The target is a putative glutaredoxin from Deinococci, with this sequence: MIVVYSTAWCPDCRAAKRALLELGLPFTEVDIERNSEAAELVMRLNNGKRSVPTLVYGPHAVSLSRFSVAKLKGWLEQVGLHAQSPT

The site spans a helix, the strands beside it and nearby loops. The binder is an antibody Fv, which starts as: VH: EVQLVESGGGLVKPGGSLRLSCAASGFTFSDYYMSWVRQTPEKRLEWVATIDSSGSEKYFPDSVQGRFTISRDNAKNSLYLQMNSLRAEDTAVYYCARLGNVDGYSYFASWGQGTTVTVSS VL: DIVMTQTPLSLSVTPGQPASISCKSSQSLLIGGKVNAVNWYLQKPGQSPQLLIYLDSFRASGVPDRFSGSGSGTDFTLKISRVEAEDVGVYYCLQSLSYPPTFGGGTKVEIK

Predicted complex (target, then binder):
């Protein structure tokens, strides 16, 4: 299960979630402004920055700030996740 | 203050069934993954089940897969463990646990005081 | 399953002295090359386990700064800089990287 670390006022986060939905990939979302432990993890993963969206899947993590679908797809390929056909 | 209170433990014969409950308070229950963790008489800690915040995804180790079911009622702030086909090796103290806010990494941040299940002839 | 091997089995410490507990995992616990998914618990006599350290080195709320965690992929250490009487109990490590999450066998800490 992909975890998306986000904030409420984050256009890149909304774009990432939309792209995951269109690719048919399930995810959960964690708001780092409501969750100090998650904010600390995000900062540790991103060299001290509260960078959102940050995606996590098992041992894999990426910051996709300044989001593009190409960045998301590149990461999904690296971690071995593939788009599922919507019906 | 986070509080988790387990109930429903007891003595049961092998092959029997038991339903554990956990009442949660002091936090927004529907925001959190919840788990059951057990401690054997030898003091080993073993993960038993996890359920996501909505109740849609459920996870079990092979040792209990197919025998145990986890569920939650977010309106009642309650977590449940249905245990069927009980065996002697299921004898343990069962803890209700709230997972940390870092979803996807199952560390057990808050624990109840436990309820004892004894499976014996 | 990831196996967590904890050493020593027991530890007897003079009050005020440091203590160190080791945990080794059968495979890497690194997240994003930066954070180990190892967590530490203390179970005091007659109590349920309580979280001390989560995700490598983060101290849980209310945990004194004499407790610290560190690690390197597969080797993890919990340090107590000055052991106090209230620190007695059994310490457990937990890997939380992958299902099933798995505990170490425990280390009993006593005051001598």
């Amino acid at each position: 299960m992909i975890v998306v670390y986000s904030t409420a006022w984050c256009p890149d986060c909304r774009a990432a979630k939309r792209a995951l939905l269109e690719l048919g990939l399930p995810f959960t979302e964690v708001d780092i402004e409501r969750n100090s432990e998650a904010a600390e993890l995000v900062m540790r993963l991103n060299n001290g920055k509260r960078s959102v969206p940050t995606l996590v899947y098992g041992p894999h993590a990426v910051s996709l700030s300044r989001f593009s679908v190409a960045k998301l797809k590149g990461w999904l390929e690296q971690v071995g996740l593939h788009a599922q056909s919507p019906t | 203050e986070v509080q988790l209170v387990e109930s429903g433990g007891g003595l049961v014969k092998p092959g029997g069934s038991l339903r554990l409950s956990c009442a949660a308070s002091g936090f927004t229950f529907s925001d959190y993954y919840m788990s059951w963790v057990r401690q054997t008489p030898e003091k080993r800690l073993e993960w038993v089940a996890t359920i996501d915040s909505s109740g849609s995804e459920k996870y079990f180790p092979d040792s209990v897969q197919g025998r145990f079911t986890i569920s939650r009622d977010n309106a009642k702030n309650s977590l449940y463990l249905q245990m069927n086909s009980l065996r002697a090796e299921d004898t343990a103290v069962y803890y209700c646990a709230r997972l940390g806010n870092v979803d996807g990494y199952s560390y057990f941040a808050s624990w109840g005081q436990g309820t004892t299940v004894t499976v014996s002839s | 399953d990831i196996v967590m091997t904890q050493t020593p089995l027991s530890l007897s410490v003079t009050p005020g002295q440091p203590a160190s507990i080791s945990c080794k995992s059968s495979q890497s616990l690194l997240i994003g090359g930066k954070v180990n998914a190892v967590n530490w618990y203390l179970q005091k006599p007659g109590q349920s386990p309580q979280l001390l350290i989560y995700l490598d080195s983060f101290r849980a709320s209310g945990v004194p700064d004499r407790f610290s965690g560190s690690g390197s992929g597969t080797d993890f250490t919990l340090k107590i800089s000055r052991v106090e009487a209230e620190d007695v109990g059994v310490y457990y490590c937990l890997q939380s990287l992958s299902y099933p999450p798995t505990f170490g066998g425990g280390t009993k800490v006593e005051i001598k």

The target's helix presents charged Glu37, Glu40 and Arg44 alongside hydrophobic Leu41 and Leu45, while the strands contribute Val3, Tyr5, Val30 and Val56. Antibody residues are marked heavy-chain or light-chain, and all others are the target's. Numbering runs sequentially along each chain, following no antibody scheme. Each mutant is made from, and compared with, the best design so far, called the template. Nothing here is assayed: all structures and effects on binding are a model's predictions.

Q: What happens on changing heavy-chain Asp31 to Leu and heavy-chain Tyr105 to Trp?

A: The modelled interaction gets weaker, and the template stays. Heavy-chain Asp31 forms a salt bridge with Arg34, while heavy-chain Tyr105 rests against Leu41 and Val56 and hydrogen-bonds to the Gly58 backbone. Leucine has no charge and tryptophan needs more room, but the mutant cannot be placed reliably, so the cause is uncertain.

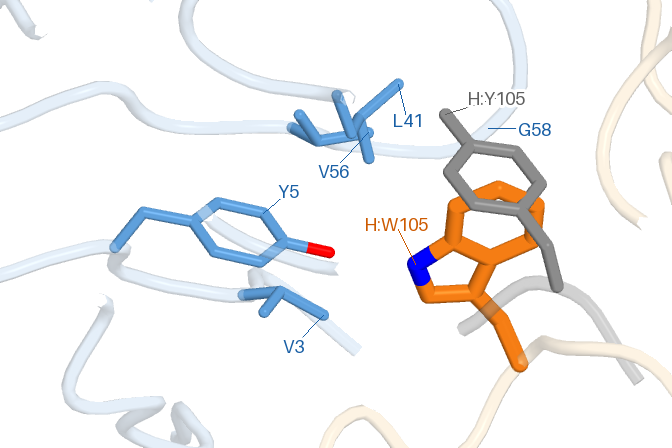
Heavy-chain Tyr105 to Trp near target Leu41, Val56 and Gly58, with the old side chain gray, the new one orange and target residues blue. In every panel, a dashed line is a polar contact in that particular model; a bond that most other predictions lack is treated as absent in the text.

Q: How does heavy-chain Asp31 to Tyr fare?

A: It weakens the modelled interaction and is dropped. Neutral tyrosine cannot replace the salt bridge to Arg34. Together with the leucine mutant, this suggests that the acid matters, although the new geometry is again unreliable.

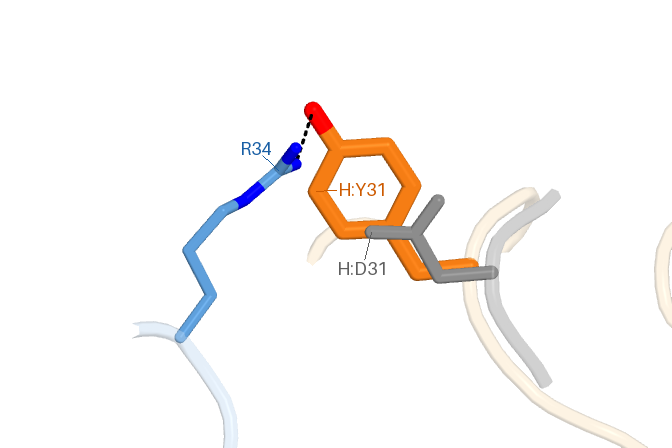
Heavy-chain Asp31 to Tyr, with target Arg34.

Q: What follows from light-chain Phe58 to Lys?

A: The modelled interaction is weaker, so phenylalanine stays. Its ring, in CDR-L2, lies against Glu40 and Arg44. Lysine gives up that flat surface and could be repelled by Arg44 even if attracted to Glu40, but no trustworthy structure emerges to test this idea.

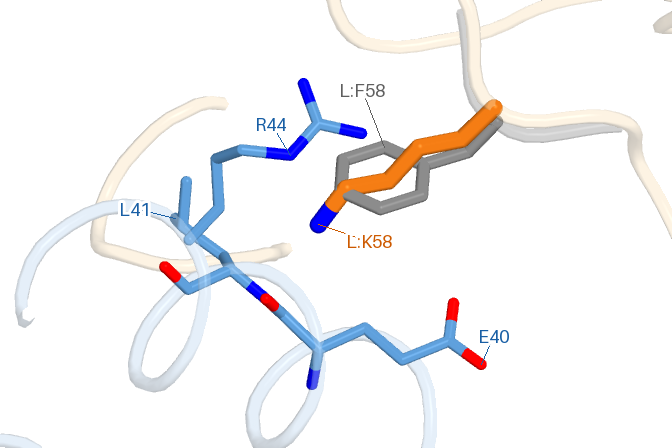
Light-chain Phe58 to Lys, overlaid on the template's pose, with target Glu40, Leu41 and Arg44.

Q: What does light-chain Gly32 to Tyr do?

A: It makes the modelled interaction weaker and is not kept. The glycine, in CDR-L1, hydrogen-bonds backbone to backbone with Pro59. A bulky ring may obstruct so close an approach, though how this mutant sits is unresolved.

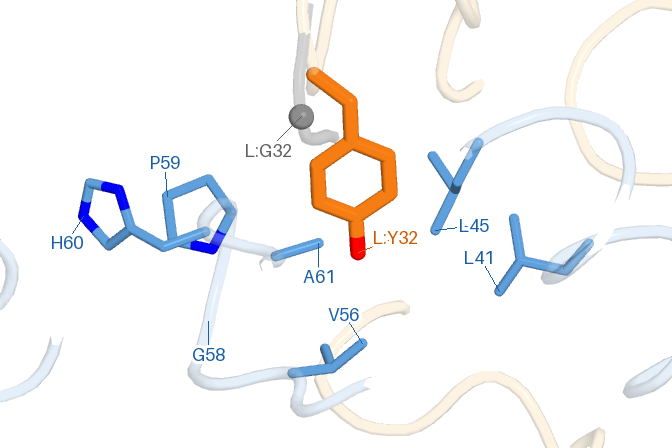
Light-chain Gly32 to Tyr, with target Leu45, Pro59 and Ala61.

Q: What about heavy-chain Asp103 to Pro with heavy-chain Tyr105 to Phe?

A: The modelled interaction gets much stronger, and this mutant becomes the template. In CDR-H3, the aspartate touches Val3 and Val30 and makes a backbone hydrogen bond to Tyr5; proline retains the Val30 contact. Phenylalanine stays against Val56 without tyrosine's Leu41 contact or bond to Gly58. Packing is also lost between heavy-chain Asn101 and Asn35, and between light-chain Leu55 and Leu41.

The contacts alone do not explain the gain. Plausibly, removing a charge and a hydroxyl suits this hydrophobic patch, and proline stiffens the loop. Neither mutation can be credited separately.

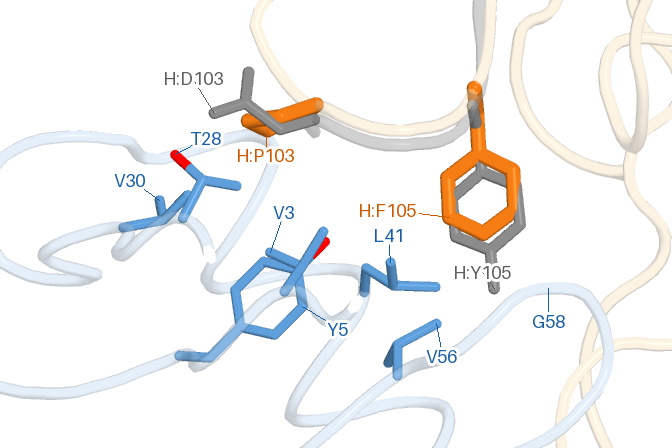
Heavy-chain Asp103 to Pro and Tyr105 to Phe, with target Val3, Tyr5, Val30 and Val56.

Q: What comes of heavy-chain Gly104 to Tyr plus light-chain Tyr54 to Phe?

A: A much weaker modelled interaction results, and neither is kept. The new tyrosine reaches Met1, Val3 and Thr28, where glycine has no steady partner. The light-chain ring still meets Glu37, but heavy-chain Asn101 loses its hydrogen bond to that residue. The added bulk may strain CDR-H3, or the missing light-chain hydroxyl may matter; extra contact does not guarantee a gain.

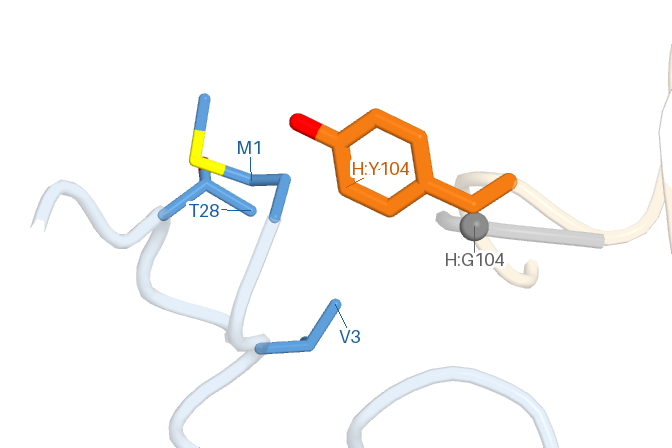
Heavy-chain Gly104 to Tyr, with target Met1, Val3 and Thr28.

Q: How do heavy-chain Gly100 to Pro and light-chain Tyr54 to Arg fare together?

A: The modelled interaction weakens, leaving the template unchanged. Arginine keeps tyrosine's packing against Glu37 and adds salt bridges to Glu37 and Glu40. Proline, like glycine, only grazes Glu37. The CDR-H3 tip gains packing against Tyr5, Thr28 and Leu41, but heavy-chain Asn101 loses its hydrogen bonds and packing with Glu37. Proline may distort the neighbouring backbone enough to outweigh the charge pairing.

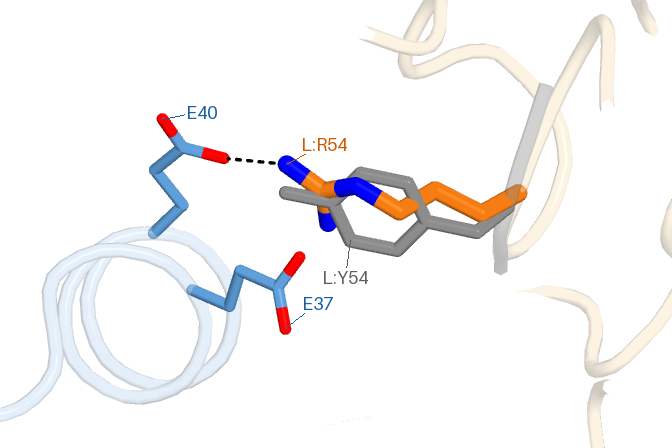
Light-chain Tyr54 to Arg, with target Glu37 and Glu40.

Q: What is the effect of heavy-chain Phe105 to Met with light-chain Val35 to Met?

A: The pair weakens the modelled interaction and is discarded. The light-chain methionine keeps valine's contacts with Leu41 and Arg44 and extends to Leu45. The heavy-chain methionine, however, only brushes Val56, and heavy-chain Asn101 trades its Glu37 hydrogen bond for packing against Asn35. A flexible chain probably fills the space beside Val56 less well than a ring.

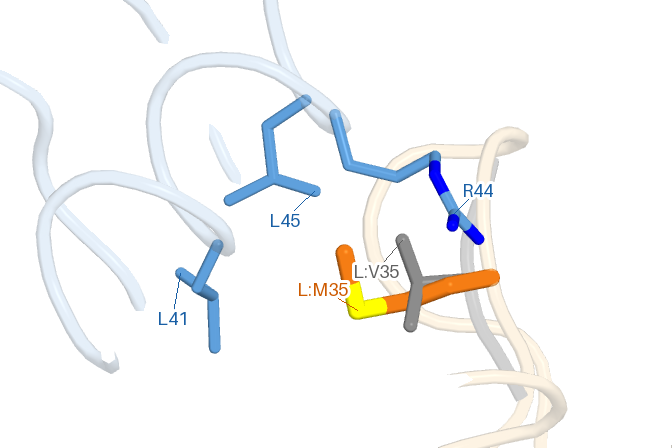
Light-chain Val35 to Met, with target Leu41, Arg44 and Leu45.

Q: What does light-chain Ala60 to Tyr do?

A: It strengthens the modelled interaction and joins the template. Alanine has no lasting contact, and tyrosine itself only skims Glu37. Nearby, heavy-chain Tyr107 settles against Glu37 and light-chain Phe58 against Leu41, while heavy-chain Asn101 loses a hydrogen bond to Glu37. The benefit may be indirect, with the larger ring positioning its neighbours.

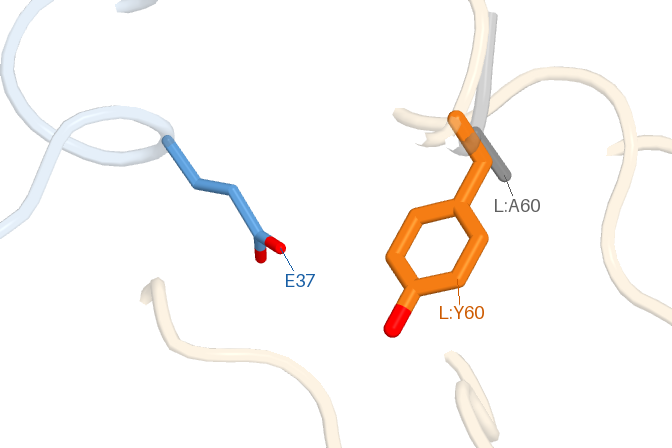
Light-chain Ala60 to Tyr, with target Glu37.

Q: What happens with heavy-chain Gly104 to Pro and light-chain Tyr54 to Arg, Ser98 to Asp and Pro101 to Lys?

A: The modelled interaction gets stronger, and all four carry forward. Heavy-chain Pro104 meets Val56, which glycine does not, and light-chain Arg54 exchanges tyrosine's Glu37 packing for a salt bridge with Glu40. Light-chain positions 98 and 101 have no steady target contact before or after.

Elsewhere, heavy-chain Asp31 regains its Arg34 salt bridge, heavy-chain Val102 meets Ala38, and heavy-chain Asn101 replaces its backbone bond to Asn35 with a side-chain one. Heavy-chain Tyr107 and light-chain Phe58 lose their recently gained packing. The new proline and arginine look chemically well matched to their partners, but neither is tested alone, and the same arginine appears in an earlier, weaker mutant.

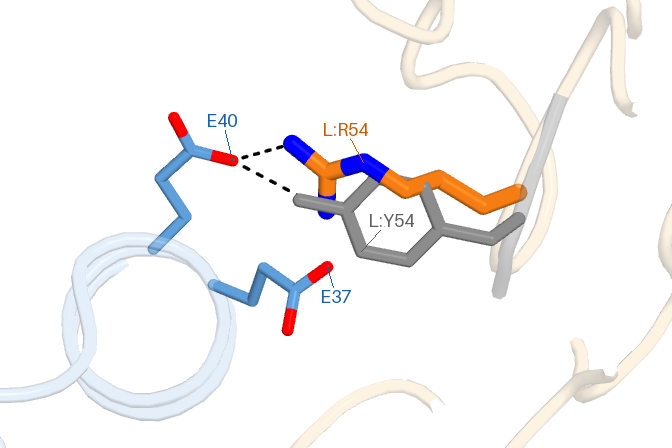
Light-chain Tyr54 to Arg, beside target Glu37 and Glu40.

Q: How does light-chain Gly32 to Ser fare?

A: The modelled interaction is about the same, so glycine stays. Serine preserves the backbone bond with Pro59, touches Ala61 and hydrogen-bonds to its backbone, while heavy-chain Val102 loses Ala38. A small side chain seems to fit here without adding a net benefit.

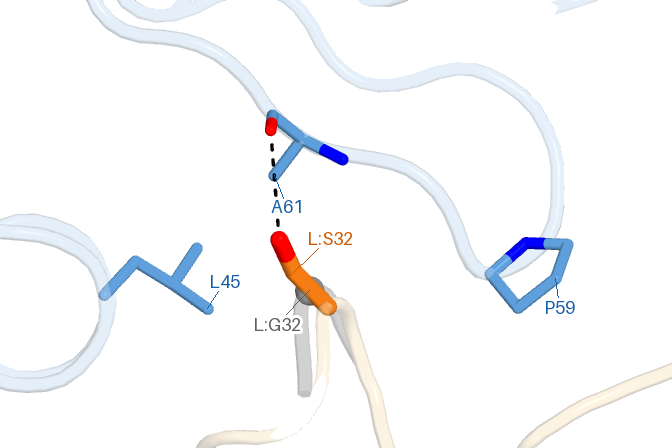
Light-chain Gly32 to Ser, with target Leu45, Pro59 and Ala61.

Q: What follows from heavy-chain Tyr33 to Phe, Pro104 to Ala and Phe105 to Val, with light-chain Ser57 to Gly?

A: The modelled interaction gets far weaker, and the template stands. Heavy-chain Val105 loses the ring's packing against Leu41, Val56 and Gly58, and heavy-chain Ala104 touches Val3 instead of Val56. Light-chain Gly57 lacks serine's hydrogen bond to Arg44. Bonds from heavy-chain Asn101 to Asn35 and heavy-chain Pro103 to Tyr5 also disappear. Closer contact of heavy-chain Phe33 with Thr28 and light-chain Arg54 with Glu37 does not compensate. Hollowing out the hydrophobic centre is the likeliest cause, though it is not isolated.

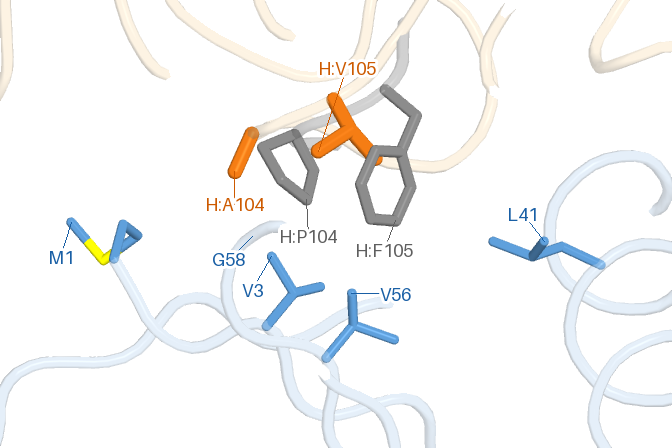
Heavy-chain Pro104 to Ala and Phe105 to Val, with target Val3, Leu41, Val56 and Gly58.

Q: What about heavy-chain Asp31 to Glu and Val102 to Thr, with light-chain Ile31 to Thr and Leu97 to Val?

A: Together they greatly weaken the modelled interaction, and none is retained. Glutamate preserves the Arg34 salt bridge. Heavy-chain Thr102 still touches Glu37 and Leu41 but loses Ala38 and the backbone bond to Tyr5. Light-chain Thr31 meets Pro59 instead of Leu45, and the shorter light-chain Val97 hardly reaches Pro59. Heavy-chain Phe105 also shifts from Leu41 to Pro59. Despite new contacts with Met1 and Val3, smaller or more polar side chains probably cover this hydrophobic surface poorly.

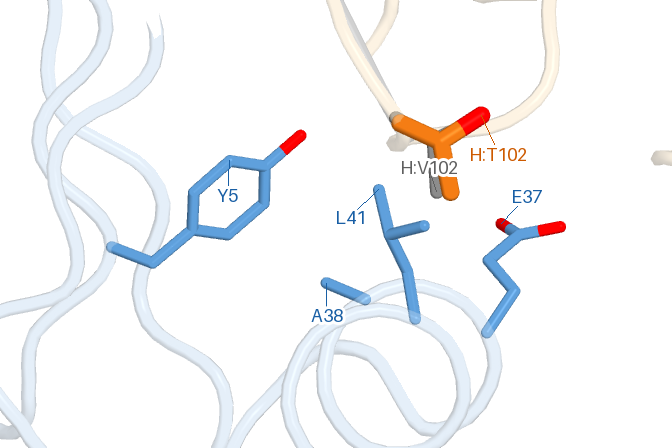
Heavy-chain Val102 to Thr, with target Tyr5, Glu37, Ala38 and Leu41.

Q: What comes of heavy-chain Asp31 to Glu with light-chain Ser57 to Thr?

A: The modelled interaction holds roughly steady, and the template is kept. Either acid pairs with Arg34. Threonine only brushes Arg44, where serine makes a hydrogen bond, and heavy-chain Val102 loses Ala38. This tolerance suggests that the previous mutant's large loss comes from mutations other than the glutamate.

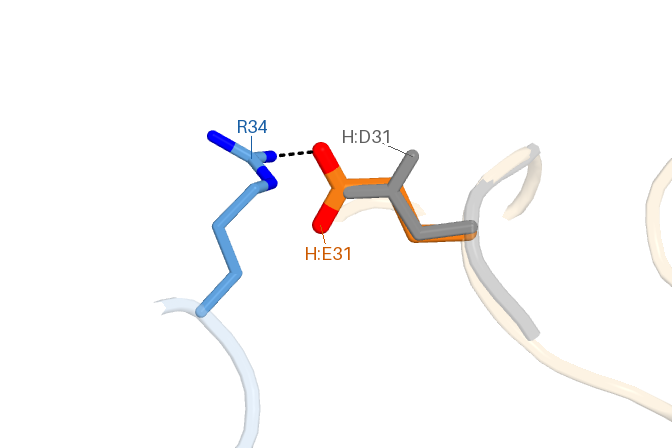
Heavy-chain Asp31 to Glu, with target Arg34.

Q: What is the effect of light-chain Gly32 to Leu and light-chain Arg54 to Lys?

A: The modelled interaction is weaker, so both are dropped. Lysine maintains the Glu40 salt bridge. Leucine lies against Leu45 and Ala61 but forfeits the backbone bond with Pro59, while light-chain Val35 moves from Leu41 to Leu45 and heavy-chain Glu57 meets Met1. Bulk displacing CDR-L1 would fit the tyrosine, serine and leucine results alike.

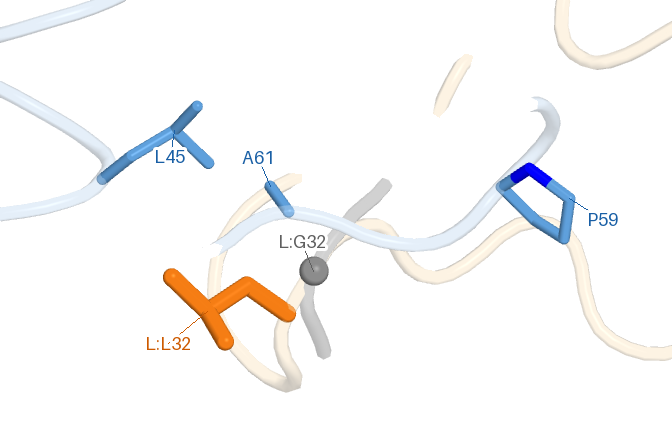
Light-chain Gly32 to Leu, with target Leu45, Pro59 and Ala61.

Q: What happens with heavy-chain Gly100 to Asp and Phe105 to Trp, plus light-chain Arg54 to Gly and Leu55 to Tyr?

A: The modelled interaction becomes much weaker, and the mutant is set aside. Heavy-chain Asp100 gains a backbone bond to Asn35 but presses its negative charge against Glu37, while light-chain Gly54 gives up the Glu40 salt bridge. Heavy-chain Asn101 loses its hold on Asn35 and its backbone bond to Glu37. Tryptophan keeps Val56 and hydrogen-bonds to the Gly58 backbone but leaves Leu41, which light-chain Tyr55 touches as leucine does. A poorer charge match with the helix is a plausible cause among several.

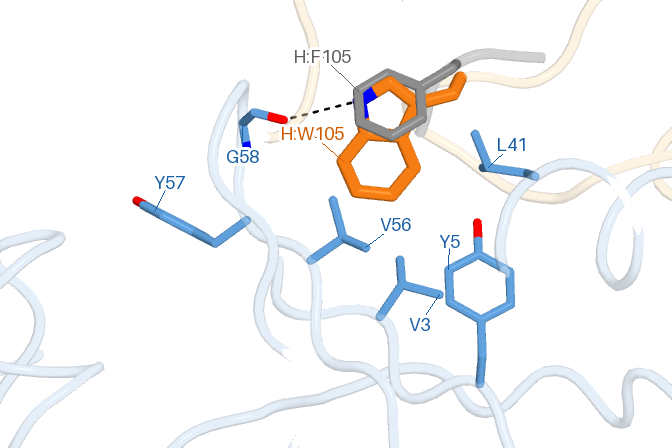
Heavy-chain Phe105 to Trp, with target Leu41, Val56 and Gly58.

Q: How do heavy-chain Gly100 to Ser and Tyr107 to Asn fare with light-chain Gly32 to Ser and Ser57 to Asp?

A: The modelled interaction is essentially unchanged, and the template stays. Light-chain Asp57 turns a hydrogen bond with Arg44 into a salt bridge, light-chain Arg54 adds one with Glu37, and light-chain Ser32 engages Ala61 while keeping Pro59. Heavy-chain Ser100, like glycine, just grazes Glu37. Meanwhile, heavy-chain positions 107 and 101 lose hydrogen bonds to Glu37, and light-chain Val35 leaves Leu41. Gains and losses appear to cancel.

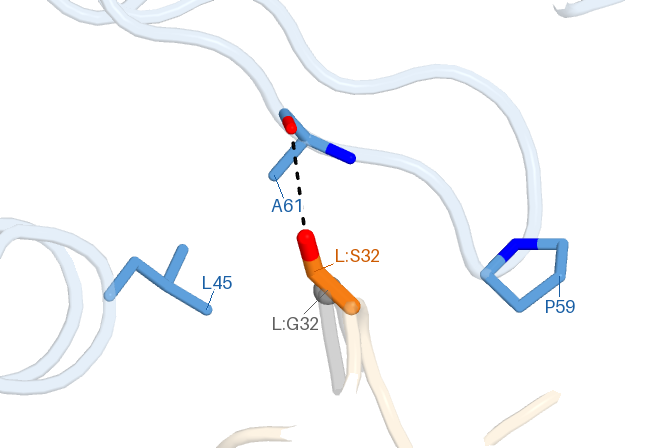
Light-chain Gly32 to Ser, beside target Leu45, Pro59 and Ala61.

The best design combines heavy-chain Asp103 to Pro, Gly104 to Pro and Tyr105 to Phe with light-chain Tyr54 to Arg, Ala60 to Tyr, Ser98 to Asp and Pro101 to Lys. Its interface is confidently predicted, and its modelled interaction is much stronger than the starting design's. Its sequence is: VH: EVQLVESGGGLVKPGGSLRLSCAASGFTFSDYYMSWVRQTPEKRLEWVATIDSSGSEKYFPDSVQGRFTISRDNAKNSLYLQMNSLRAEDTAVYYCARLGNVPPFSYFASWGQGTTVTVSS VL: DIVMTQTPLSLSVTPGQPASISCKSSQSLLIGGKVNAVNWYLQKPGQSPQLLIRLDSFRYSGVPDRFSGSGSGTDFTLKISRVEAEDVGVYYCLQSLDYPKTFGGGTKVEIK

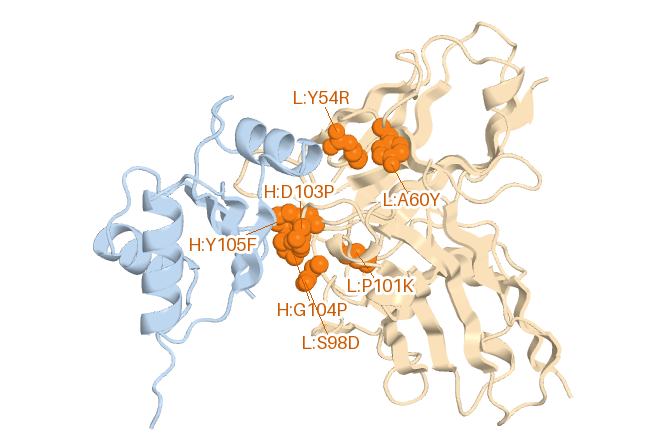
The whole final complex, with the target pale blue, the binder pale orange and side chains that differ from the start as orange spheres.

For this target, the predictions favor a hydrophobic, probably stiff CDR-H3 tip: heavy-chain Val102 against Ala38 and Leu41, heavy-chain Pro103 against Val30, heavy-chain Pro104 against Val56, and heavy-chain Phe105 across Leu41, Val56 and Gly58, with backbone bonds to Tyr5. Nonpolar light-chain Ile31, Val35, Leu55, Phe58 and Leu97 extend this cover over the target's Leu41, Arg44, Leu45 and Pro59. Tyrosine at light-chain position 60 helps, apparently indirectly.

Around that centre, they favor complementary polar groups: an acid at heavy-chain position 31 for Arg34, light-chain Arg54 for Glu40 in this sequence context, and hydrogen bonds from heavy-chain Asn101 and Tyr107 to the target's Asn35 and Glu37 region. Small polar residues suit light-chain position 57, facing Arg44, and glycine or serine suits heavy-chain position 100 and light-chain position 32.

The predictions disfavor bulk at light-chain position 32, lysine at light-chain position 58, tyrosine at heavy-chain position 104, an acid beside Glu37, and shrinking the hydrophobic contacts or making them polar. Mutants with methionine, valine or tryptophan at heavy-chain position 105 all fare worse. Because most mutations are tested in groups, these preferences are firmer as a pattern than for any single position.